Designing an antibody against a ribbon-helix-helix protein

A tryptophan, its broad indole ring set beside a phenylalanine and among acidic residues, is the most distinctive feature of the site considered here. It belongs to a ribbon-helix-helix domain-containing protein from Acetobacteraceae, and the binder is an antibody Fv. Every structure and every effect on binding below is computed by a prediction model, so each is presumably a sensible estimate, but none is a measurement.

Target sequence: MCNLLQGRDPADFAQTSRSVRLSGRSTSVRLERVFWDALGEIATAEGVSVPRLIALLHDEAEDWFGDIDNLASLLRAACILYRRRSP

Starting design: VH: QVQLVQSGAEVKKPGASVKVSCKASGYTFTDYAMHWVRQAPGQGLEWMGRISKSGSNTKYAPRLQDRVTMTRDTSTSTVYMELSSLRSEDTAVYYCARGPGGGFGYFLGFDYWGQGTTVTVSS VL: DVVMTQSPLSLPVTLGQPASISCKSSQSLLNMFGDNLLNWFQQRPGQSPRRLIYKASNRASGVPDRFSGSGSGTDFTLKISRVEAEDVGVYYCMQSYKLPLTFGQGTRLEIK

Here is the predicted structure of the unmutated complex.
């Protein structure tokens, strides 16, 4: 239990921002590096770019809820859900 | 405990409008979108559209989008569906159905339905 | 639009016997998370629809375990292991993969 963070690169937890175009507007998305890496892995597996993946996830959430309270939270959840998917 | 109670039956003439209400109780109204589905006599189910949990975003079935309007009133926990320029083929039972709740949109299915409102359009 | 096709449209069943209803979609309902966005509803005579199954195989709360859903992609099945008199009604599949939401034509289950 102790030392979970020992040996991890601090940059893994650093947030970076990227602009993406959503619903005709430029939106800034700020996520920790580990989540940008996870989105990159998902995008590769799905055959799309990361910006395209974010747009697809945003559009699906907008279709069902209409309101996206926190895009970063949606994307973090998507990363976890993808890892839990059935083969 | 979750309940969706709809307004009473309506009889309308072609060209008129109808506004059906759906009052929600037993859950946090603002956490869930609301959908409307109709069923013509002896027929299957047809999705009409959905209003978001805040009411700021609506999506309508393309076949109906010129004639349908959905609104919601948080103070009364009520959703409304208005269908204009009524035709005889709009005769149906109209249902409200609760959409997916909160968070990330991971599954969909109408877990609770109103009792239905019969709308009859006749000359 | 995603077209949903059910078969059979009429299903007479002897009390206590199994029943099986097929639902096919015109495109895959499997999303990137591995969920099949296919739902089953039961509509008893004179009543509103009731959700039975979501995400192809998950029973909704309060649904007896004699109901089960299976399938993936485009081919889905609802099974009732032992039909009871209260199961009379019309069964609908519905895809929740994209808008507009679309239903199958319905399968009318009757006791012989």
């Amino acid at each position: 239990m102790c030392n979970l963070l020992q040996g991890r690169d601090p940059a893994d937890f650093a947030q970076t921002s990227r602009s993406v175009r959503l619903s005709g507007r430029s939106t800034s998305v700020r996520l920790e590096r580990v989540f940008w890496d996870a989105l990159g892995e998902i995008a590769t597996a799905e055959g799309v770019s990361v910006p395209r993946l974010i747009a697809l996830l945003h559009d699906e959430a907008e279709d069902w809820f209409g309101d996206i309270d926190n895009l970063a939270s949606l994307l973090r959840a998507a990363c976890i859900l993808y890892r839990r998917r059935s083969p | 405990q979750v309940q969706l109670v709809q307004s009473g039956a309506e009889v309308k003439k072609p060209g008129a409008s109808v506004k059906v209400s759906c009052k929600a109780s037993g859950y946090t109204f603002t956490d869930y979108a609301m959908h409307w589905v109709r069923q013509a006599p002896g027929q299957g189910l047809e999705w009409m559209g959905r209003i978001s949990k805040s009411g700021s975003n609506t999506k309508y079935a393309p076949r109906l989008q010129d004639r349908v309007t959905m609104t919601r009133d948080t103070s009364t926990s009520t959703v409304y569906m208005e269908l204009s320029s009524l035709r005889s083929e709009d005769t149906a039972v109209y249902y409200c159905a609760r959409g997916p709740g909160g968070g990330f949109g991971y599954f969909l299915g109408f877990d609770y339905w109103g009792q239905g409102t019969t709308v009859t359009v006749s000359s | 639009d995603v077209v949903m096709t059910q078969s059979p449209l009429s299903l007479p069943v002897t009390l206590g016997q199994p029943a099986s209803i097929s639902c096919k979609s015109s495109q895959s309902l499997l999303n990137m998370f591995g969920d099949n966005l296919l739902n089953w509803f039961q509509q008893r005579p004179g009543q509103s629809p009731r959700r039975l199954i979501y995400k192809a195989s998950n029973r909704a709360s309060g649904v007896p375990d004699r109901f089960s859903g299976s399938g993936s992609g485009t081919d889905f099945t609802l099974k009732i292991s032992r039909v009871e008199a209260e199961d009379v009604g019309v069964y609908y599949c519905m895809q929740s993969y994209k808008l507009p939401l679309t239903f199958g034509q319905g399968t009318r289950l009757e006791i012989k």

Residues are numbered sequentially along each chain, without a standard antibody scheme. Each round makes a mutation in the working design, the best variant so far, and is judged against it.

Q: Round 1 is heavy-chain Lys59Leu, in CDR-H2. The starting design cannot be placed reliably on the target, so the lysine's partners are unknown. What comes of trading its charge for a hydrocarbon?

A: Predicted binding is weaker, and the lysine stays. The mutant has no dependable placement either, though a positive charge plausibly suits so acidic a site.

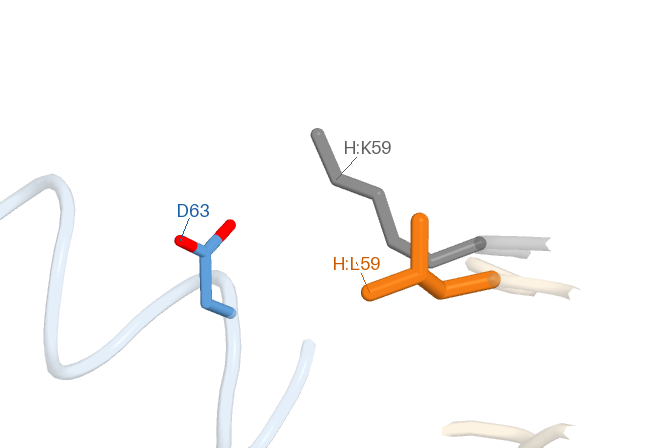
Heavy-chain Lys59Leu near target Asp63, with the old side chain in gray, the new one in orange and target residues in blue. Here and below, any dashes link polar atoms that lie close in one sampled model; the text goes by what most predictions agree on, which may be fewer bonds.

Q: Round 2, heavy-chain Gly102Ala, adds a methyl group in CDR-H3, where the glycine's contacts are likewise uncertain. Does it matter?

A: Predicted binding is about the same, so the glycine is kept. The binding geometry remains too uncertain to say why.

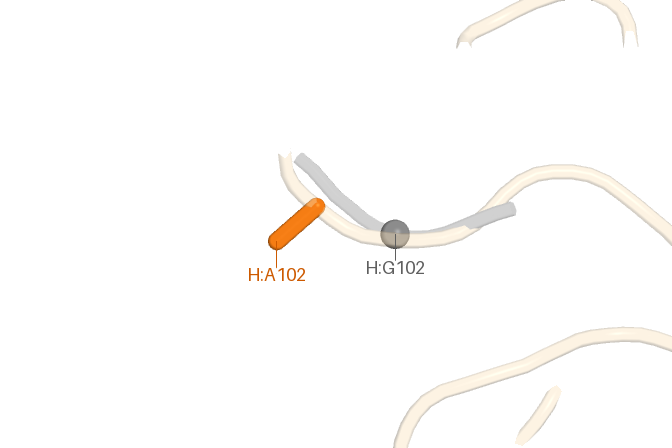
Heavy-chain Gly102Ala, with no target residue near enough to be drawn.

Q: Round 3 is heavy-chain Leu108Asn, also in CDR-H3. What happens when a leucine with no assignable partners becomes a polar amide?

A: There is little change in predicted binding, and the leucine remains. The complex is still unsettled, but this design seems indifferent to the swap.

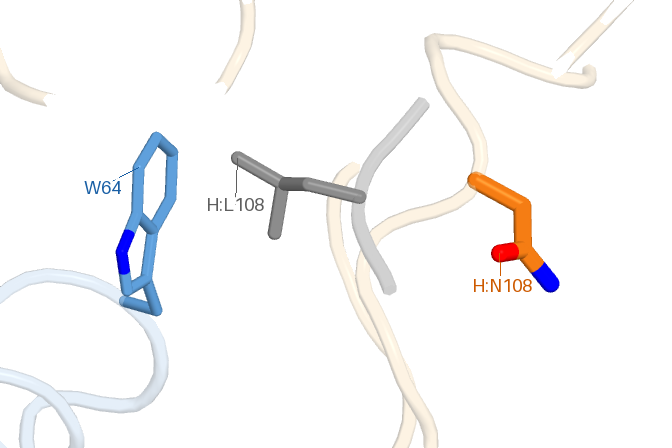
Heavy-chain Leu108Asn near target Trp64.

Q: Round 4, heavy-chain Arg50Tyr, replaces a CDR-H2 arginine whose contacts cannot yet be read. How does an aromatic ring compare?

A: It makes predicted binding weaker, so the arginine stays. No trustworthy contacts emerge; the cost may lie in losing the arginine's charge or its hydrogen-bond donors.

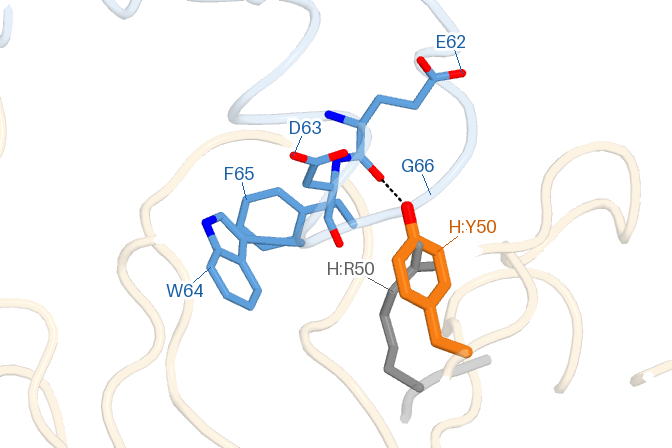
Heavy-chain Arg50Tyr with target residues Glu62 through Gly66.

Q: Round 5 is light-chain Phe33Ala, in CDR-L1. The phenylalanine's partners are undetermined. What follows from removing its ring?

A: Weaker predicted binding follows, and the mutation is dropped. With the antibody's position still in doubt, lost hydrophobic surface is only a reasonable guess.

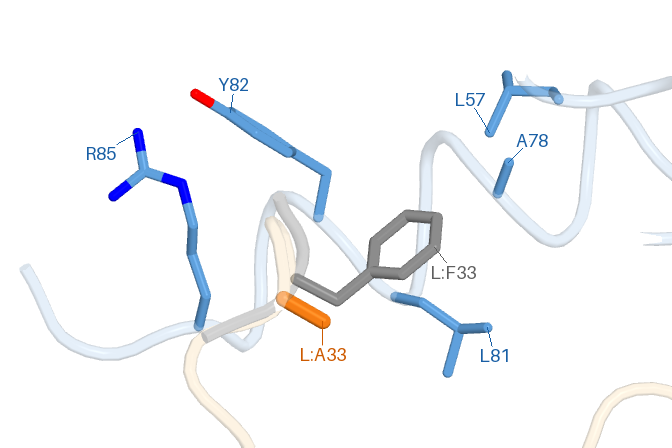
Light-chain Phe33Ala with target Leu57, Ala78, Leu81, Tyr82 and Arg85.

Q: Round 6, light-chain Phe33Val, replaces the same unplaced ring. How does a branched hydrophobic side chain fare?

A: Again predicted binding is weaker, and the phenylalanine is retained. There is no reliable structure to consult, but the two substitutions suggest that size or aromatic shape matters here.

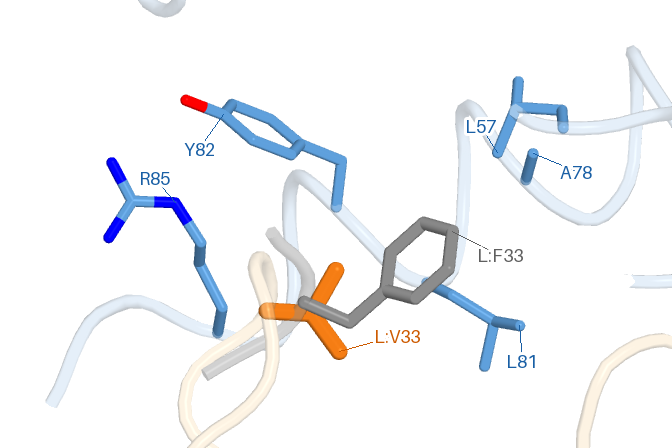
Light-chain Phe33Val with target Leu57, Ala78, Leu81, Tyr82 and Arg85.

Q: Round 7 is light-chain Tyr97Arg, in CDR-L3, where the tyrosine has no known partners. What does a long, positively charged side chain do?

A: Predicted binding is stronger, and this becomes the working design. The antibody now takes a position that can be interpreted, with light-chain Arg97 forming a salt bridge to target Glu60. That charge pairing, which tyrosine cannot offer, probably helps to locate the antibody on the helix.

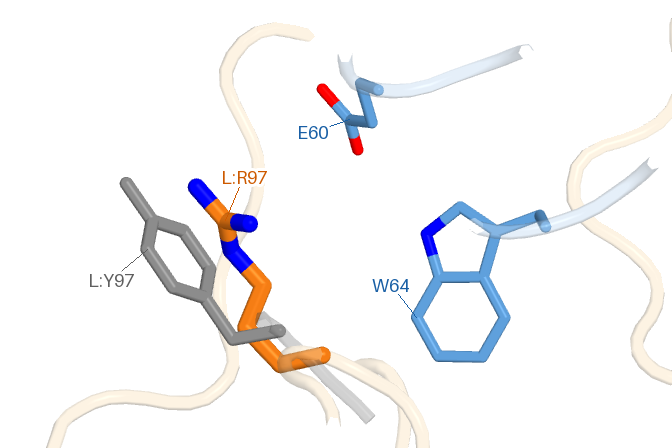
Light-chain Tyr97Arg with target Glu60 and Trp64.

Q: Round 8 is heavy-chain Asn57Ser, in CDR-H2. The asparagine rests against target Gly66 and hydrogen-bonds to its backbone. What if it is shortened?

A: Predicted binding holds about level, and the asparagine stays. Serine still lies against Gly66 but lacks the hydrogen bond, which therefore seems to contribute little.

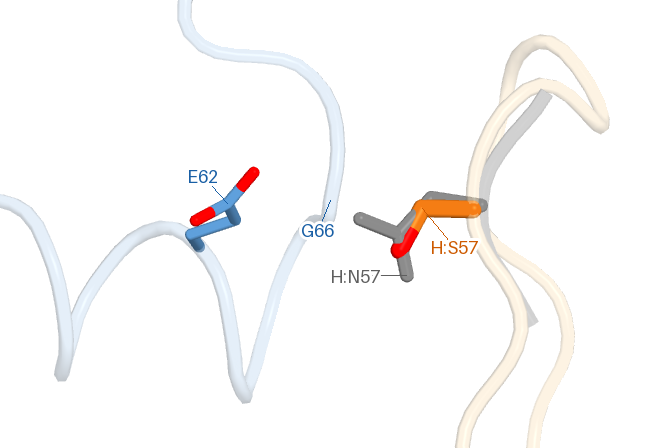
Heavy-chain Asn57Ser with target Glu62 and Gly66.

Q: Round 9 is heavy-chain Ser54His. This CDR-H2 serine hydrogen-bonds to target Asp67 through both its backbone and its hydroxyl. How does an imidazole do in its place?

A: Predicted binding comes out weaker, so the serine is kept. Histidine preserves the backbone bond and leans on Asp67, but the side-chain bond is gone, as is a backbone bond from heavy-chain Lys53 to the same aspartate.

Farther away, heavy-chain Phe104 gives up target Ala77 for Leu57 and Ala78, and heavy-chain Phe107 meets target Trp64. The added packing apparently does not repay the hydrogen bonds lost at this acidic loop.

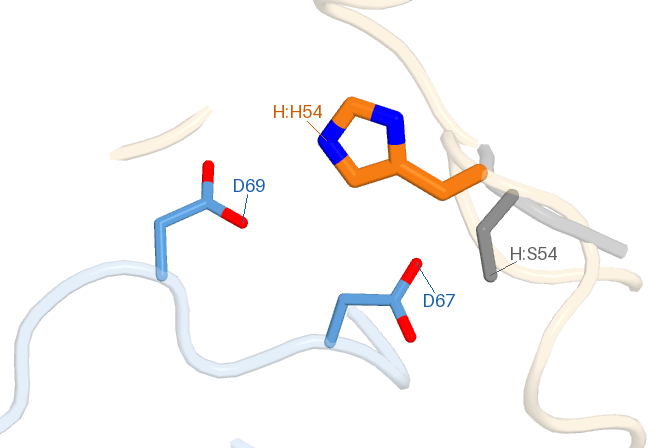
Heavy-chain Ser54His with target Asp67 and Asp69.

Q: Round 10 is light-chain Leu101Pro, in CDR-L3. The leucine sits against target Trp64. What is the effect of a compact, rigid ring?

A: The result is stronger predicted binding, and the proline joins light-chain Arg97 in the working design. It too touches Trp64, so the contacts alone do not explain the gain. Proline may steady the loop or fit more comfortably beside the indole.

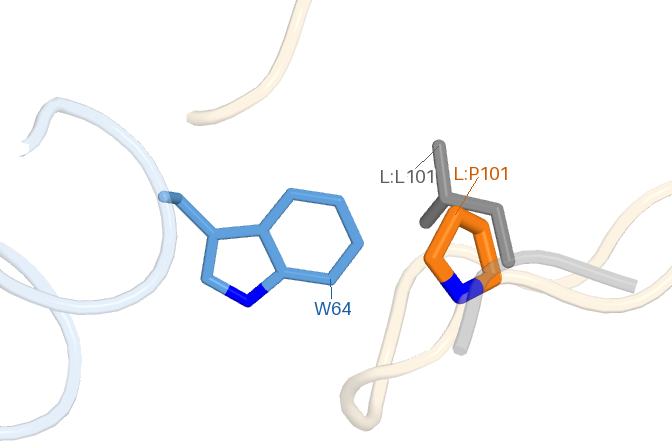
Light-chain Leu101Pro beside target Trp64.

Q: Round 11, light-chain Ser96Asn, alters another CDR-L3 residue in contact with target Trp64. Does a somewhat larger polar group make a difference?

A: Hardly any in predicted binding, and the serine remains. Asparagine keeps the Trp64 contact and adds no partner, suggesting that modest growth is tolerated without reward.

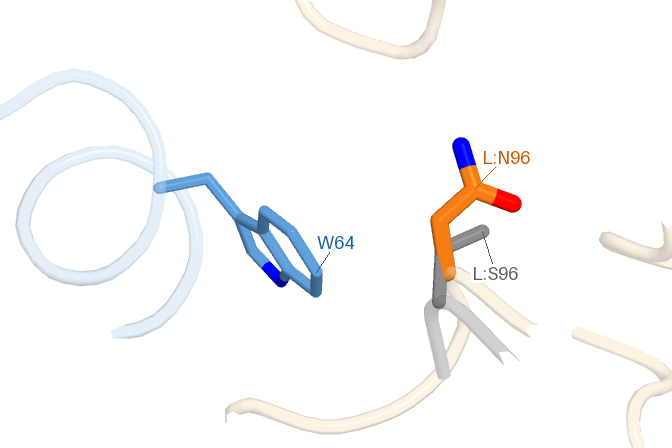
Light-chain Ser96Asn beside target Trp64.

Q: Round 12 is heavy-chain Ala33Val, in CDR-H1. The alanine only grazes target Phe65. What happens with a branched side chain?

A: Predicted binding grows stronger, and the valine is carried forward. It packs against Phe65, while heavy-chain His35 and Tyr106 gain contact with target Trp64 and heavy-chain Phe104 reaches target Ala78.

In exchange, heavy-chain Lys53 and Pro100 stop packing against target Asp67 and Phe65, respectively, and heavy-chain Asn57 loses its hydrogen bond to target Gly66. A closer fit around the target's aromatic pair likely outweighs these losses.

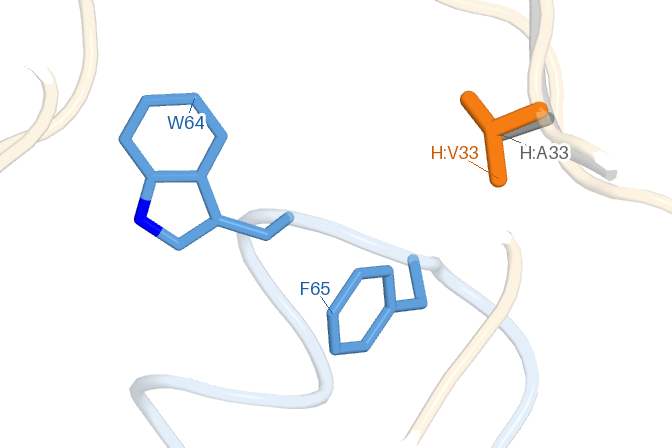
Heavy-chain Ala33Val with target Trp64 and Phe65.

Q: Round 13, light-chain Pro101Leu, replaces the proline lying against target Trp64. With heavy-chain Val33 present, how does leucine compare?

A: Predicted binding is far weaker, and the proline stays. Leucine still touches Trp64, but heavy-chain His35 no longer does, while heavy-chain Lys59 gains packing against target Asp63. Leucine may disturb the way the two chains close around the indole, a reading that agrees with round 10.

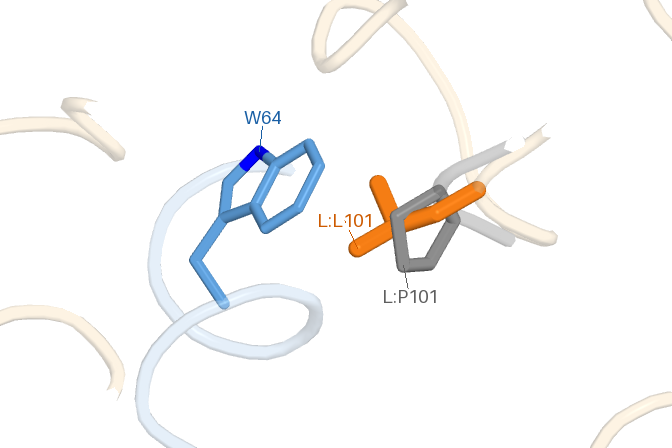
Light-chain Pro101Leu beside target Trp64.

Q: Round 14 is light-chain Ser96Trp. The serine adjoins target Trp64. What comes of setting one tryptophan against another?

A: This gives weaker predicted binding and is set aside. The new ring contacts Trp64 too, and no change of partners accounts for the drop. Since asparagine is tolerated here, an indole may simply be too bulky.

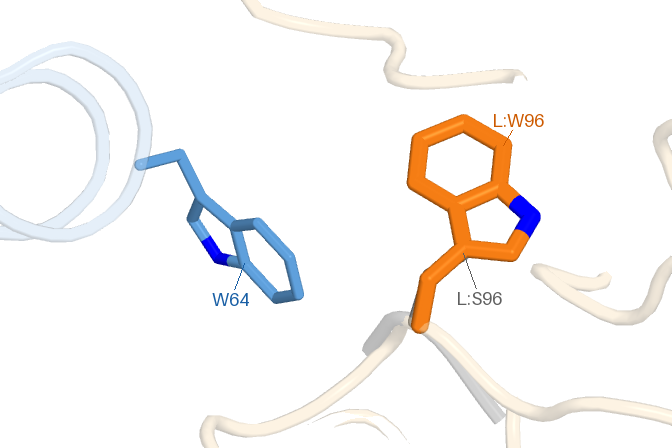
Light-chain Ser96Trp beside target Trp64.

Q: Round 15 applies light-chain Phe33Val to the current working design, where the ring lies across target Ala78, Leu81 and Tyr82. What does valine do in this setting?

A: Predicted binding is weaker, so the phenylalanine keeps its place. Valine holds Leu81 and Tyr82 but misses Ala78, and heavy-chain Tyr106 loses contact with target Trp64. The ring probably spans a stretch of helix that shorter side chains cannot, which would also fit rounds 5 and 6.

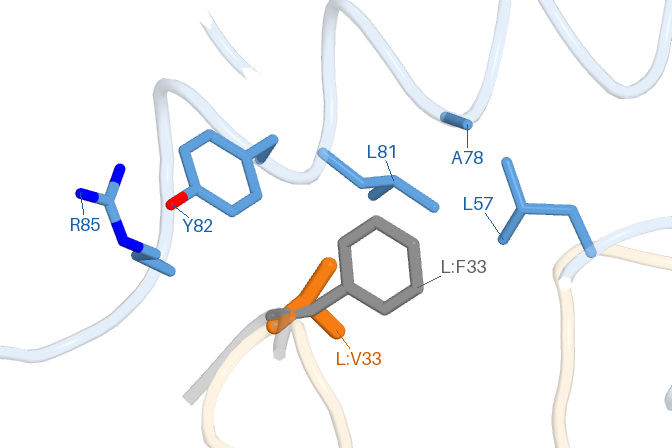
Light-chain Phe33Val with target Leu57, Ala78, Leu81, Tyr82 and Arg85.

Q: Round 16 returns to heavy-chain Asn57Ser. The asparagine now touches target Gly66 without a hydrogen bond. How does serine fare here?

A: Predicted binding is essentially unchanged, and the asparagine is retained. Serine maintains the Gly66 contact. Heavy-chain Tyr106 loses its packing against target Trp64 and Phe65, and the contacts leave it unclear why this costs so little.

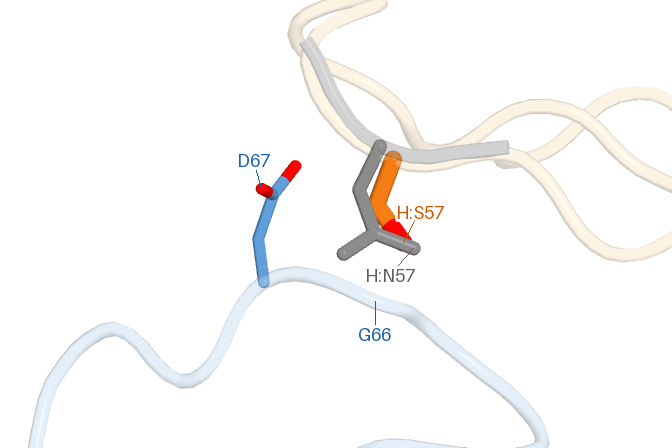
Heavy-chain Asn57Ser with target Gly66 and Asp67.

Q: Round 17 is heavy-chain Gly103Val, in CDR-H3. The glycine just brushes target Phe65 and Leu74. What does a hydrophobic side chain change?

A: Predicted binding stays much as it is, and the mutation is not adopted. Valine settles against Leu74, but any benefit may be offset by the loss of glycine's backbone freedom.

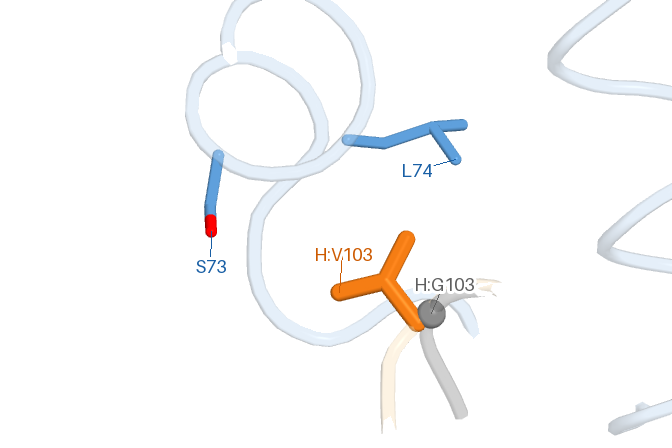
Heavy-chain Gly103Val with target Ser73 and Leu74.

The best design overall is the one from round 12, carrying light-chain Tyr97Arg, light-chain Leu101Pro and heavy-chain Ala33Val. Its predicted binding is far stronger than that of the starting design, although confidence in the modelled interface is only moderate.

Final design: VH: QVQLVQSGAEVKKPGASVKVSCKASGYTFTDYVMHWVRQAPGQGLEWMGRISKSGSNTKYAPRLQDRVTMTRDTSTSTVYMELSSLRSEDTAVYYCARGPGGGFGYFLGFDYWGQGTTVTVSS VL: DVVMTQSPLSLPVTLGQPASISCKSSQSLLNMFGDNLLNWFQQRPGQSPRRLIYKASNRASGVPDRFSGSGSGTDFTLKISRVEAEDVGVYYCMQSRKLPPTFGQGTRLEIK

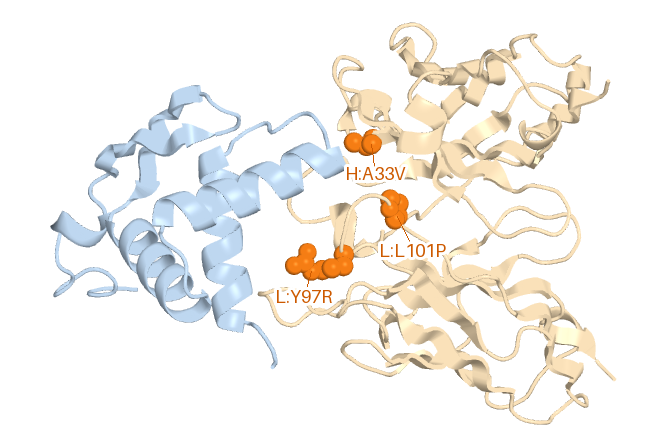
The whole final complex, with the target in pale blue, the binder in pale orange and the side chains that differ from the start as orange spheres.

What, then, does this target want from a binder? The predictions favor a close fit around its Trp64 and Phe65. Proline at light-chain position 101 is preferred to leucine beside the tryptophan, and valine at heavy-chain position 33 to alanine beside the phenylalanine. Heavy-chain His35, Arg50 and Tyr106 and light-chain Ser96 and Leu99 complete the surroundings of the indole.

Along the acidic rim, they favor positive charges and hydrogen-bond donors. Light-chain Arg97 pairs with target Glu60, heavy-chain Lys59 with target Asp63, and heavy-chain Lys53, untested by mutation, with target Asp69. Heavy-chain Arg50 bonds to the target backbone from Glu62 to Trp64, while the small heavy-chain Ser52 and Ser54 bond to target Asp67.

On the hydrophobic helical face, they favor a ring with reach: light-chain Phe33 across target Ala78, Leu81 and Tyr82. Heavy-chain Phe104 and light-chain Met32 cover adjoining surface in the model, though neither is varied here.

The predictions argue against shrinking light-chain Phe33, restoring leucine at light-chain position 101, putting bulky rings in place of heavy-chain Ser54 or light-chain Ser96, and exchanging heavy-chain Arg50 or Lys59 for uncharged, more hydrophobic residues. The substitutions tried at heavy-chain positions 57, 102, 103 and 108 leave predicted binding about where it is, even when a contact is gained or lost.